# Mutating a minibinder against a bacterial DUF4325 protein

A phenylalanine on a loop is the lone aromatic residue in a site otherwise made largely of charged and small side chains. It belongs to the target, a bacterial DUF4325 domain-containing protein.

Target sequence: MSYTIDLELYRTKGAKIFTGRDRGREVRIACKIDSVAEQYDKIDIIIPSDLFSINPSFFEELFINVVKKYKEDKFYEKFNFMNKGEYPYEKPLKEAIKRILRENTALD

The starting design is a helical minibinder of 65 residues: SEERERRYRRAYEEFERKLNSGEFKNAEEALRAMEEIARKYGFELDEDEKQDIRDVFEAYKKENQ

Predicted structure:
Amino acid sequence: MSYTIDLELYRTKGAKIFTGRDRGREVRIACKIDSVAEQYDKIDIIIPSDLFSINPSFFEELFINVVKKYKEDKFYEKFNFMNKGEYPYEKPLKEAIKRILRENTALD
Amino acid sequence: SEERERRYRRAYEEFERKLNSGEFKNAEEALRAMEEIARKYGFELDEDEKQDIRDVFEAYKKENQ
């Protein structure tokens, strides 16, 4: 059984950029991704079709708890990304996962 | 809080408007502008966020040639 998180619901209409740690944190809380990940085997993340950029800092805060809990391989097993457009989200996502797993108690 | 999140959204909307206007000549100009906007709205970018802004400009440049 799967659950769907549509990122379109978490942006100002017409905005083409997802960036910023506070934006990622806001979406994490609003979509309840941490508890949803415990309740469902598969979570579908929908990437809107007209995005210009999703930066690593946004993904980092969105996924920080689930990536720490499940690690990289299980994270990719649980989370399925459905890209409605052409934005190459995979690189910033991989960078975000690298940042999360780089340090468990990071100070910057 | 909702008010703090609103400030961040306004800051990034202002930045995106300036970016789309073609105002910036290079990634460092875009970063400097975003840093000024962040200060106006009462927050600072960390080093990873600064690099993210540079990357946004480079993506914009490639998209718009």

Every structure and outcome here is a computational prediction, and none has been tested in the laboratory. Each variant is made from the working design, the best one so far, and compared with it. The starting design has no reliable placement on the target.

1. E5A, in the binder's first helix, leaves predicted binding about the same. It trades a negative charge for a small, helix-friendly side chain, but neither version docks convincingly, so there are no contacts to compare. The starting sequence remains the working design.

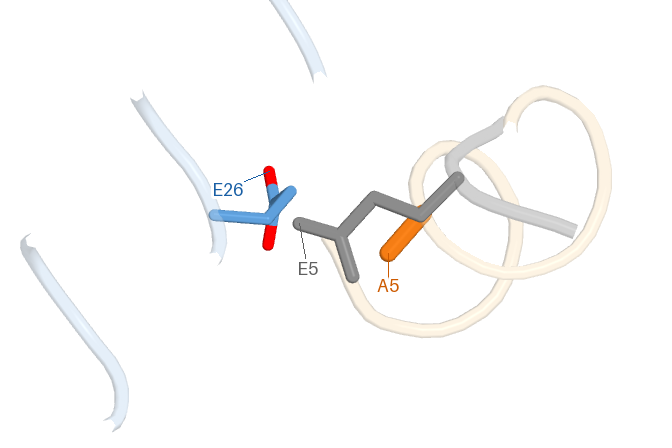
E5A is shown with target E26, with the old side chain in gray, the new one in orange and the target residue in blue. The close-ups each come from a single predicted structure, whose polar contacts are dashed; only those that persist from model to model count as bonds in the text.

2. D52A, in the third helix, gives a poorer predicted binder. A carboxylate is removed, but with the binder's placement uncertain before and after, the loss cannot be assigned to a contact. The aspartate stays.

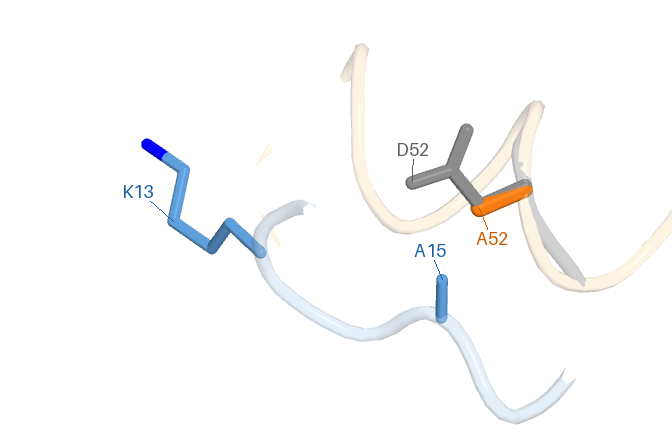
D52A is shown with target K13 and A15, the old binder overlaid on the new pose.

3. E49R is disfavored by the calculation. This mutation reverses a charge near the start of the third helix. The binder still has no dependable position from which to read a cause, and the glutamate is kept.

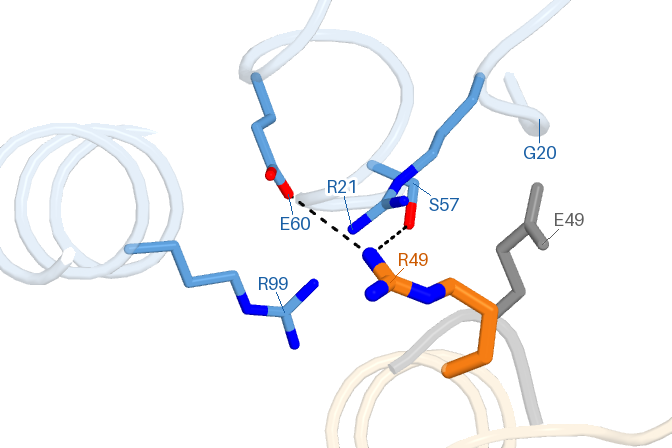
E49R is shown with target G20, R21, S57, E60 and R99.

4. R9K/E49H is predicted to diminish binding. One mutation keeps a positive charge on the first helix, while the other removes a negative charge from the third. The complex remains unresolved and their effects cannot be separated. Both are dropped.

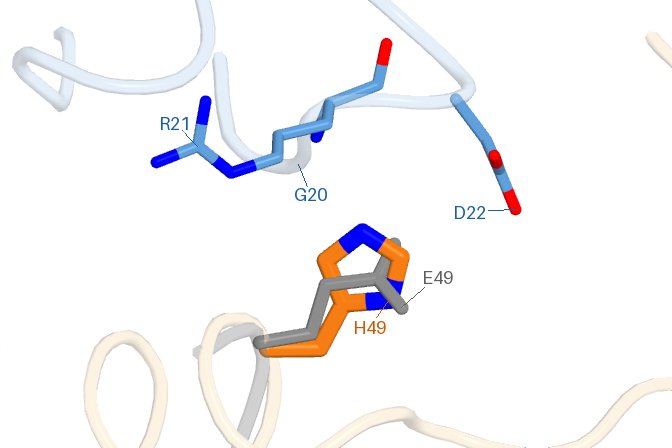
E49H is shown with target G20, R21 and D22, the old binder overlaid on the new pose.

5. Y8S makes the design far more likely to bind, by the model. The binder now takes a definite position, with S8 of its first helix resting against target D22. A plausible reading is that tyrosine is too bulky for this close approach, and a small side chain lets the helix settle. This variant becomes the working design.

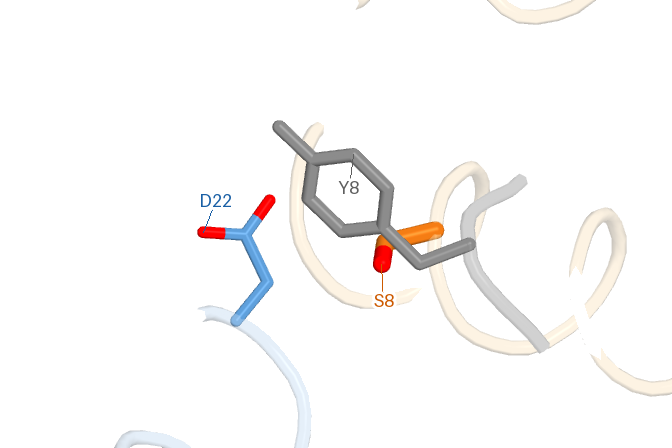
Y8S is shown with target D22.

6. D52T is expected to be a much weaker binder. In the working design, binder D52 lies against target N55 and hydrogen bonds to both the backbone and the side chain of target S57. With threonine, the whole placement becomes uncertain. Its neutral, branched side chain probably cannot reproduce the carboxylate's bonds, and the mutation is discarded.

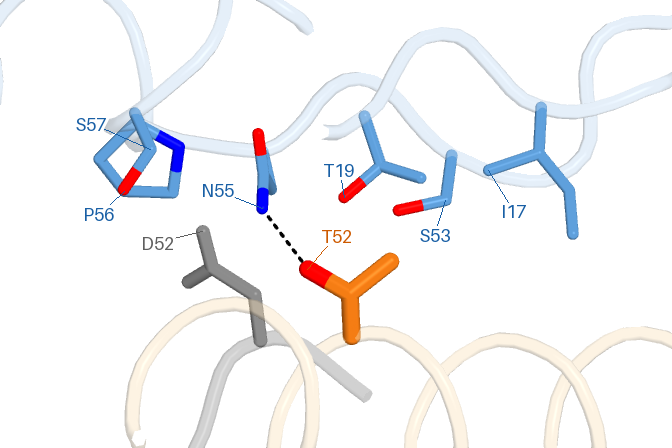
D52T is shown with target I17, T19, S53, N55, P56 and S57.

7. Y60W, late in the third helix, yields a better predicted binder. Both rings contact target F52, the loop phenylalanine, and binder E63 now touches it too. The larger indole may cover that nonpolar side chain more fully. W60 joins S8 in the working design.

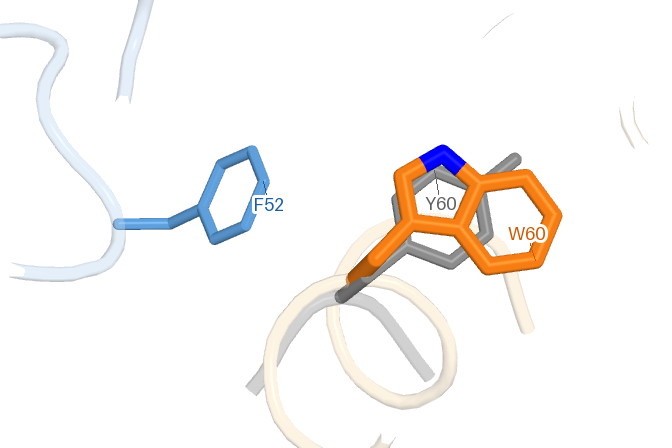
Y60W is shown with target F52.

8. E16L/A59W is strongly disfavored by the calculation. Beforehand, binder E16 lies against target A15 and I17 and hydrogen bonds to the backbone of target K16, while binder A59 meets target F52. Afterward, no reliable complex emerges. Leucine cannot supply that side-chain bond, and tryptophan may crowd the phenylalanine, so either could be responsible. Neither is kept.

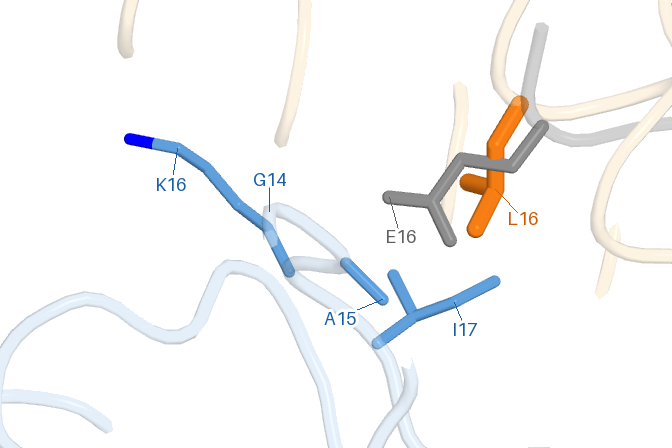
E16L is shown with target G14, A15, K16 and I17.

9. E49R, now tried on the design carrying S8 and W60, is predicted to diminish binding sharply. Binder E49 rests against target R21 and hydrogen bonds to its backbone, whereas the arginine variant has no settled position. Arginine's side chain cannot accept a hydrogen bond, and its charge is likely unwelcome beside a target arginine. E49 stays.

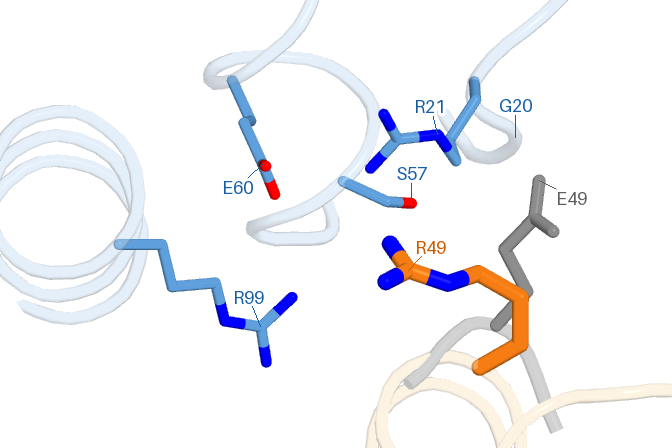
E49R is shown with target G20, R21, S57, E60 and R99.

10. D52A, repeated on this same working design, gives a far poorer predicted binder. Alanine has no group to replace the aspartate's hydrogen bonds to target S57, and the model no longer places the binder reliably. Together with the threonine result, this suggests that the carboxylate helps anchor the third helix. The working design is unchanged.

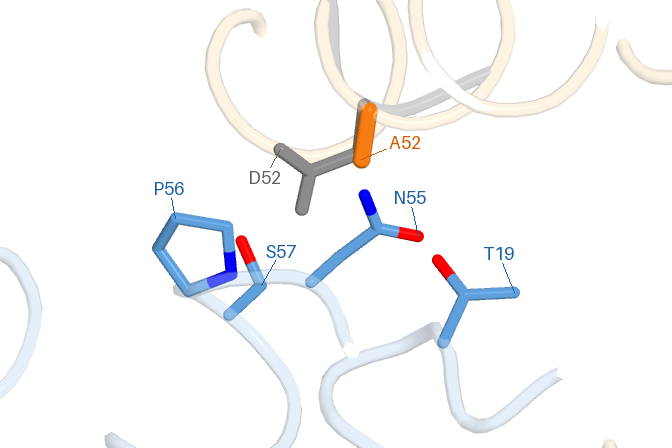
D52A is shown with target T19, N55, P56 and S57, the variant overlaid on the earlier design's pose.

11. E49D makes binding much less likely, by the model. The shorter acid hydrogen bonds to target S57 instead of engaging target R21, and the salt bridge between binder R4 and target D22 disappears. Since the charge is unchanged, reach appears to matter: aspartate may be one methylene too short to meet the R21 backbone. Glutamate is retained.

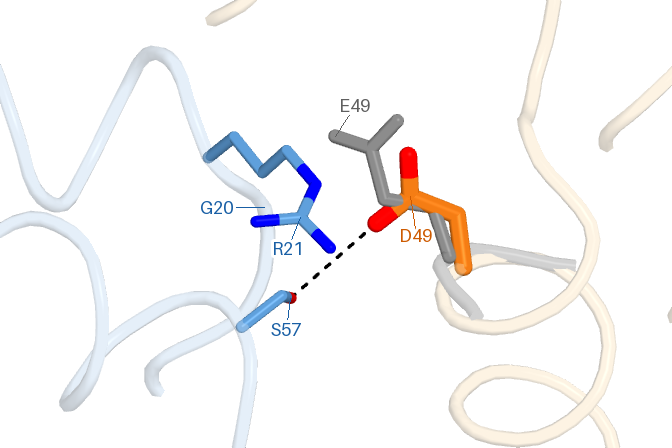
E49D is shown with target G20, R21 and S57.

12. L19F, in the first helix, is expected to be a much weaker binder. Leucine touches target F52, and the new ring touches target I17 as well. Elsewhere, binder D48 switches its salt bridge from target R99 to R102, while binder D52 pairs with R99. The extra bulk may shift the binder unfavorably, though the contacts alone do not explain so large a loss. L19 stays.

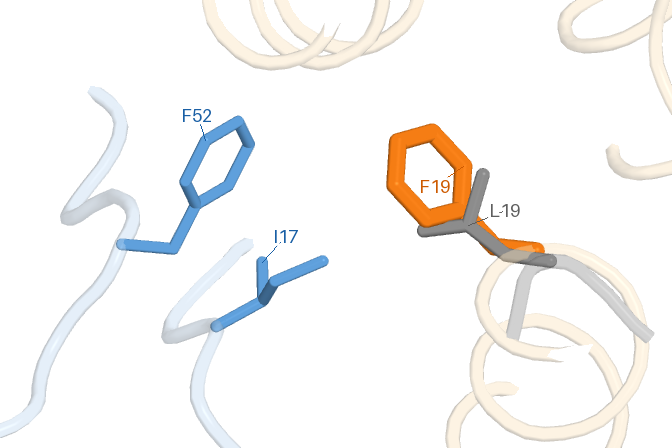
L19F is shown with target I17 and F52.

13. F43K/E49Q is heavily disfavored by the calculation. Binder F43, in a loop, has no consistent target contact, whereas K43 forms a salt bridge with target D22. Binder Q49 still touches target R21 but lacks the backbone hydrogen bond, and binder D46 loses contact with that arginine. The weakened hold on R21 may be the cause, although removing a phenylalanine could also disturb the binder's own packing. The pair is dropped.

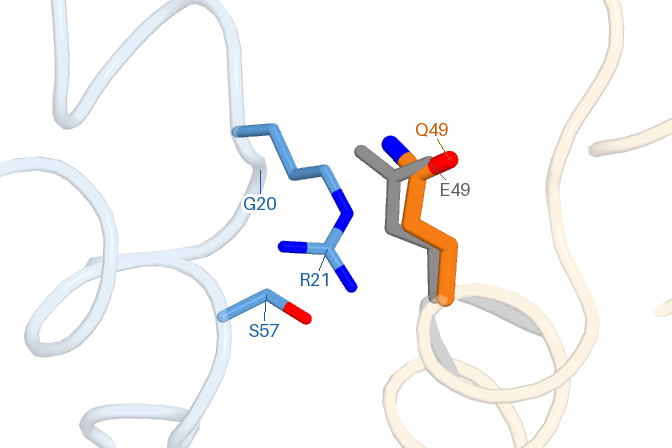
E49Q is shown with target G20, R21 and S57.

14. S1N/E5F is predicted to boost binding greatly. Binder position 1 makes no lasting target contact in either form. At position 5, glutamate touches only target E26, another acid, while phenylalanine spreads across target D22, R25, E26 and I29. The ring probably relieves charge repulsion and covers both the isoleucine and the carbon stems of the charged residues. That makes E5F the likelier contributor, though no variant isolates it. Both mutations enter the working design.

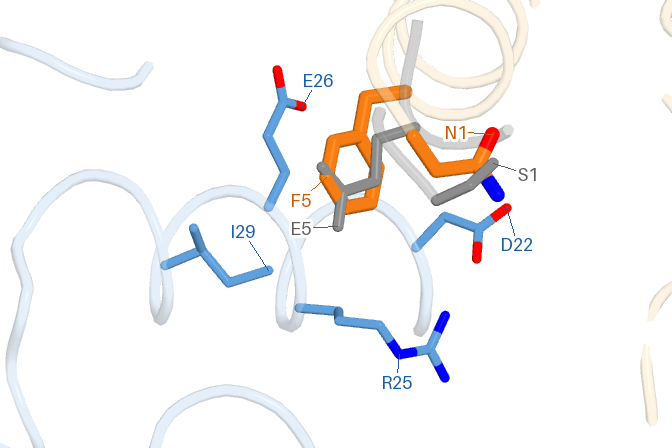
The S1N/E5F variant is shown with target D22, R25, E26 and I29.

15. E49L produces a far poorer predicted binder. Leucine contacts target G20, R21 and S57 but gives up the hydrogen bond to the R21 backbone. Binder Y12 also parts from target R23, and binder D46 from R21, although binder D52 gains a salt bridge with target R99. Nonpolar contact seems a poor substitute for glutamate's polar bond, and E49 remains.

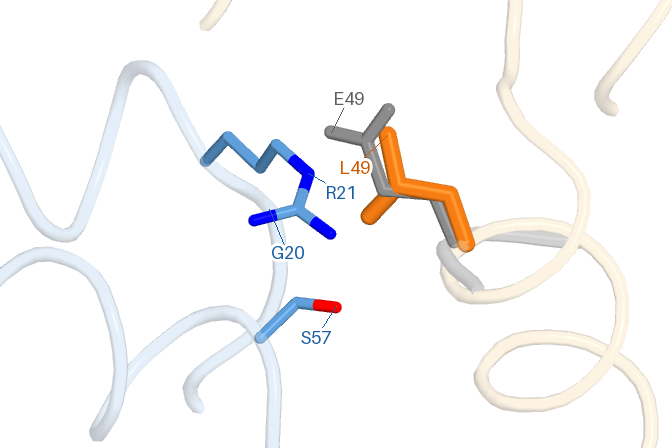
E49L is shown with target G20, R21 and S57.

16. A59P is less likely to bind, by the model. Alanine only grazes target F52 in the working design, and proline meets it more fully. Binder V56 moves from target I17 to F52, binder L19 loses F52, and binder D52 pairs with target R99. Proline lacks the backbone NH that a helix uses, so distortion of the third helix may underlie this reshuffling. Alanine is kept.

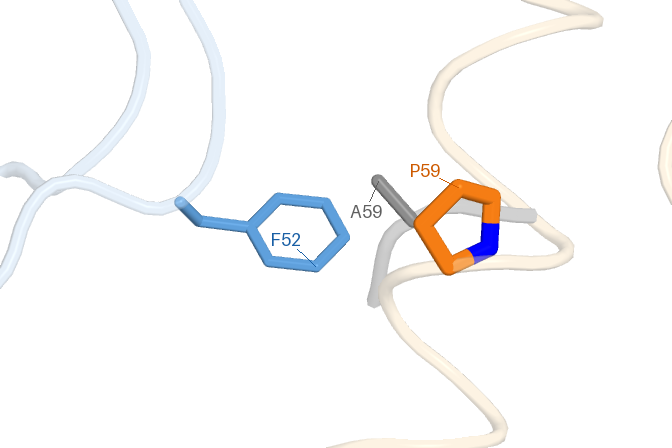
A59P is shown with target F52.

17. S8V/W60Y comes out roughly level with the working design in the calculation. Binder V8 still meets target D22 and binder Y60 still meets target F52, while binder R4 and L19 lose their packing against those two residues, respectively. Position 8 therefore seems to tolerate a compact side chain without a hydroxyl. Valine might offset the return to tyrosine, or tryptophan might matter less in this setting. S8 and W60 stay.

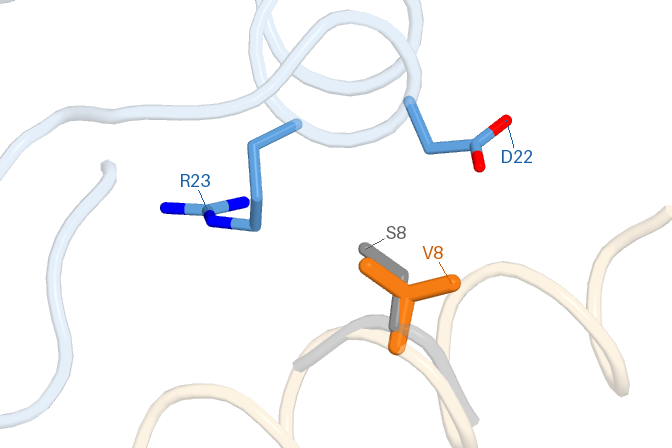
S8V is shown with target D22 and R23.

18. D52E is expected to be a stronger binder. Glutamate preserves the contact with target N55 and both hydrogen bonds to target S57, and adds packing against target P56 and S57 and a salt bridge with target R99. Its extra methylene apparently lets one carboxylate serve the serine and the arginine together. The bridge alone is no guarantee, since binder D52 also forms it in several disfavored variants. E52 is carried forward.

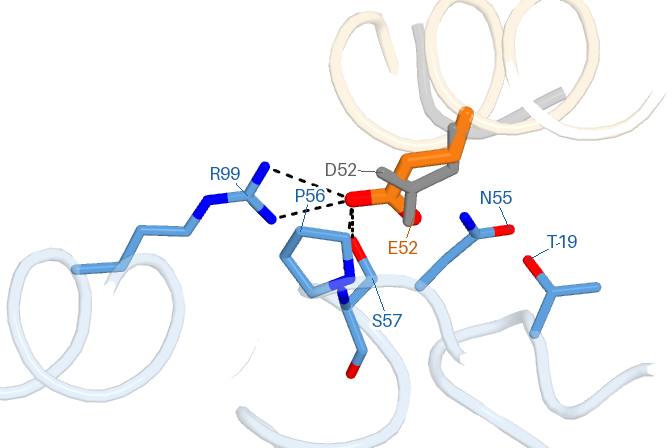
D52E is shown with target T19, N55, P56, S57 and R99.

The best design overall carries S1N/E5F/Y8S/D52E/Y60W. It is a far better predicted binder than the start, and its interface is modelled with confidence.

Final sequence: NEERFRRSRRAYEEFERKLNSGEFKNAEEALRAMEEIARKYGFELDEDEKQEIRDVFEAWKKENQ

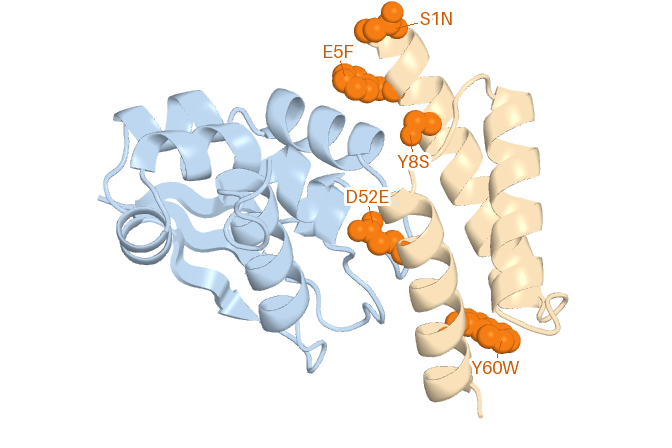
The whole final complex is shown with the target in pale blue, the binder in pale orange and the side chains that differ from the start as orange spheres.

Against this target, the predictions favor two precisely placed acids on the binder's third helix. Binder E49 bonds to the backbone of target R21, and binder E52 to target S57 and R99. Both R21 and S57 lie near the start of a helix, where free backbone NH groups generally suit a carboxylate. Glutamate outperforms every alternative tried at position 49, and at position 52 it improves on aspartate, while alanine and threonine fare badly. Binder D46 and D48 add salt bridges to target R21, with D48 also reaching R99, though neither position is varied.

Along the first helix, the calculation favors a compact residue at binder position 8, facing target D22, and probably an aromatic ring at position 5, which finally lies over target R25, E26 and I29. Binder R4 and R9 pair with target D22 and E26, respectively. Farther along, binder Y12 covers target T19, G20 and R23, and binder E16 bonds to the backbone of target K16.

Around the target's nonpolar loop residues, the predictions favor a fitted hydrophobic surface: binder F15 and V56 against target I17, and binder L19, A59 and a large aromatic at position 60 against target F52. They argue against tyrosine at binder position 8, phenylalanine at 19 and proline at 59, against shortening or neutralizing the acid at 49 or reversing its charge, and against removing the acid at 52.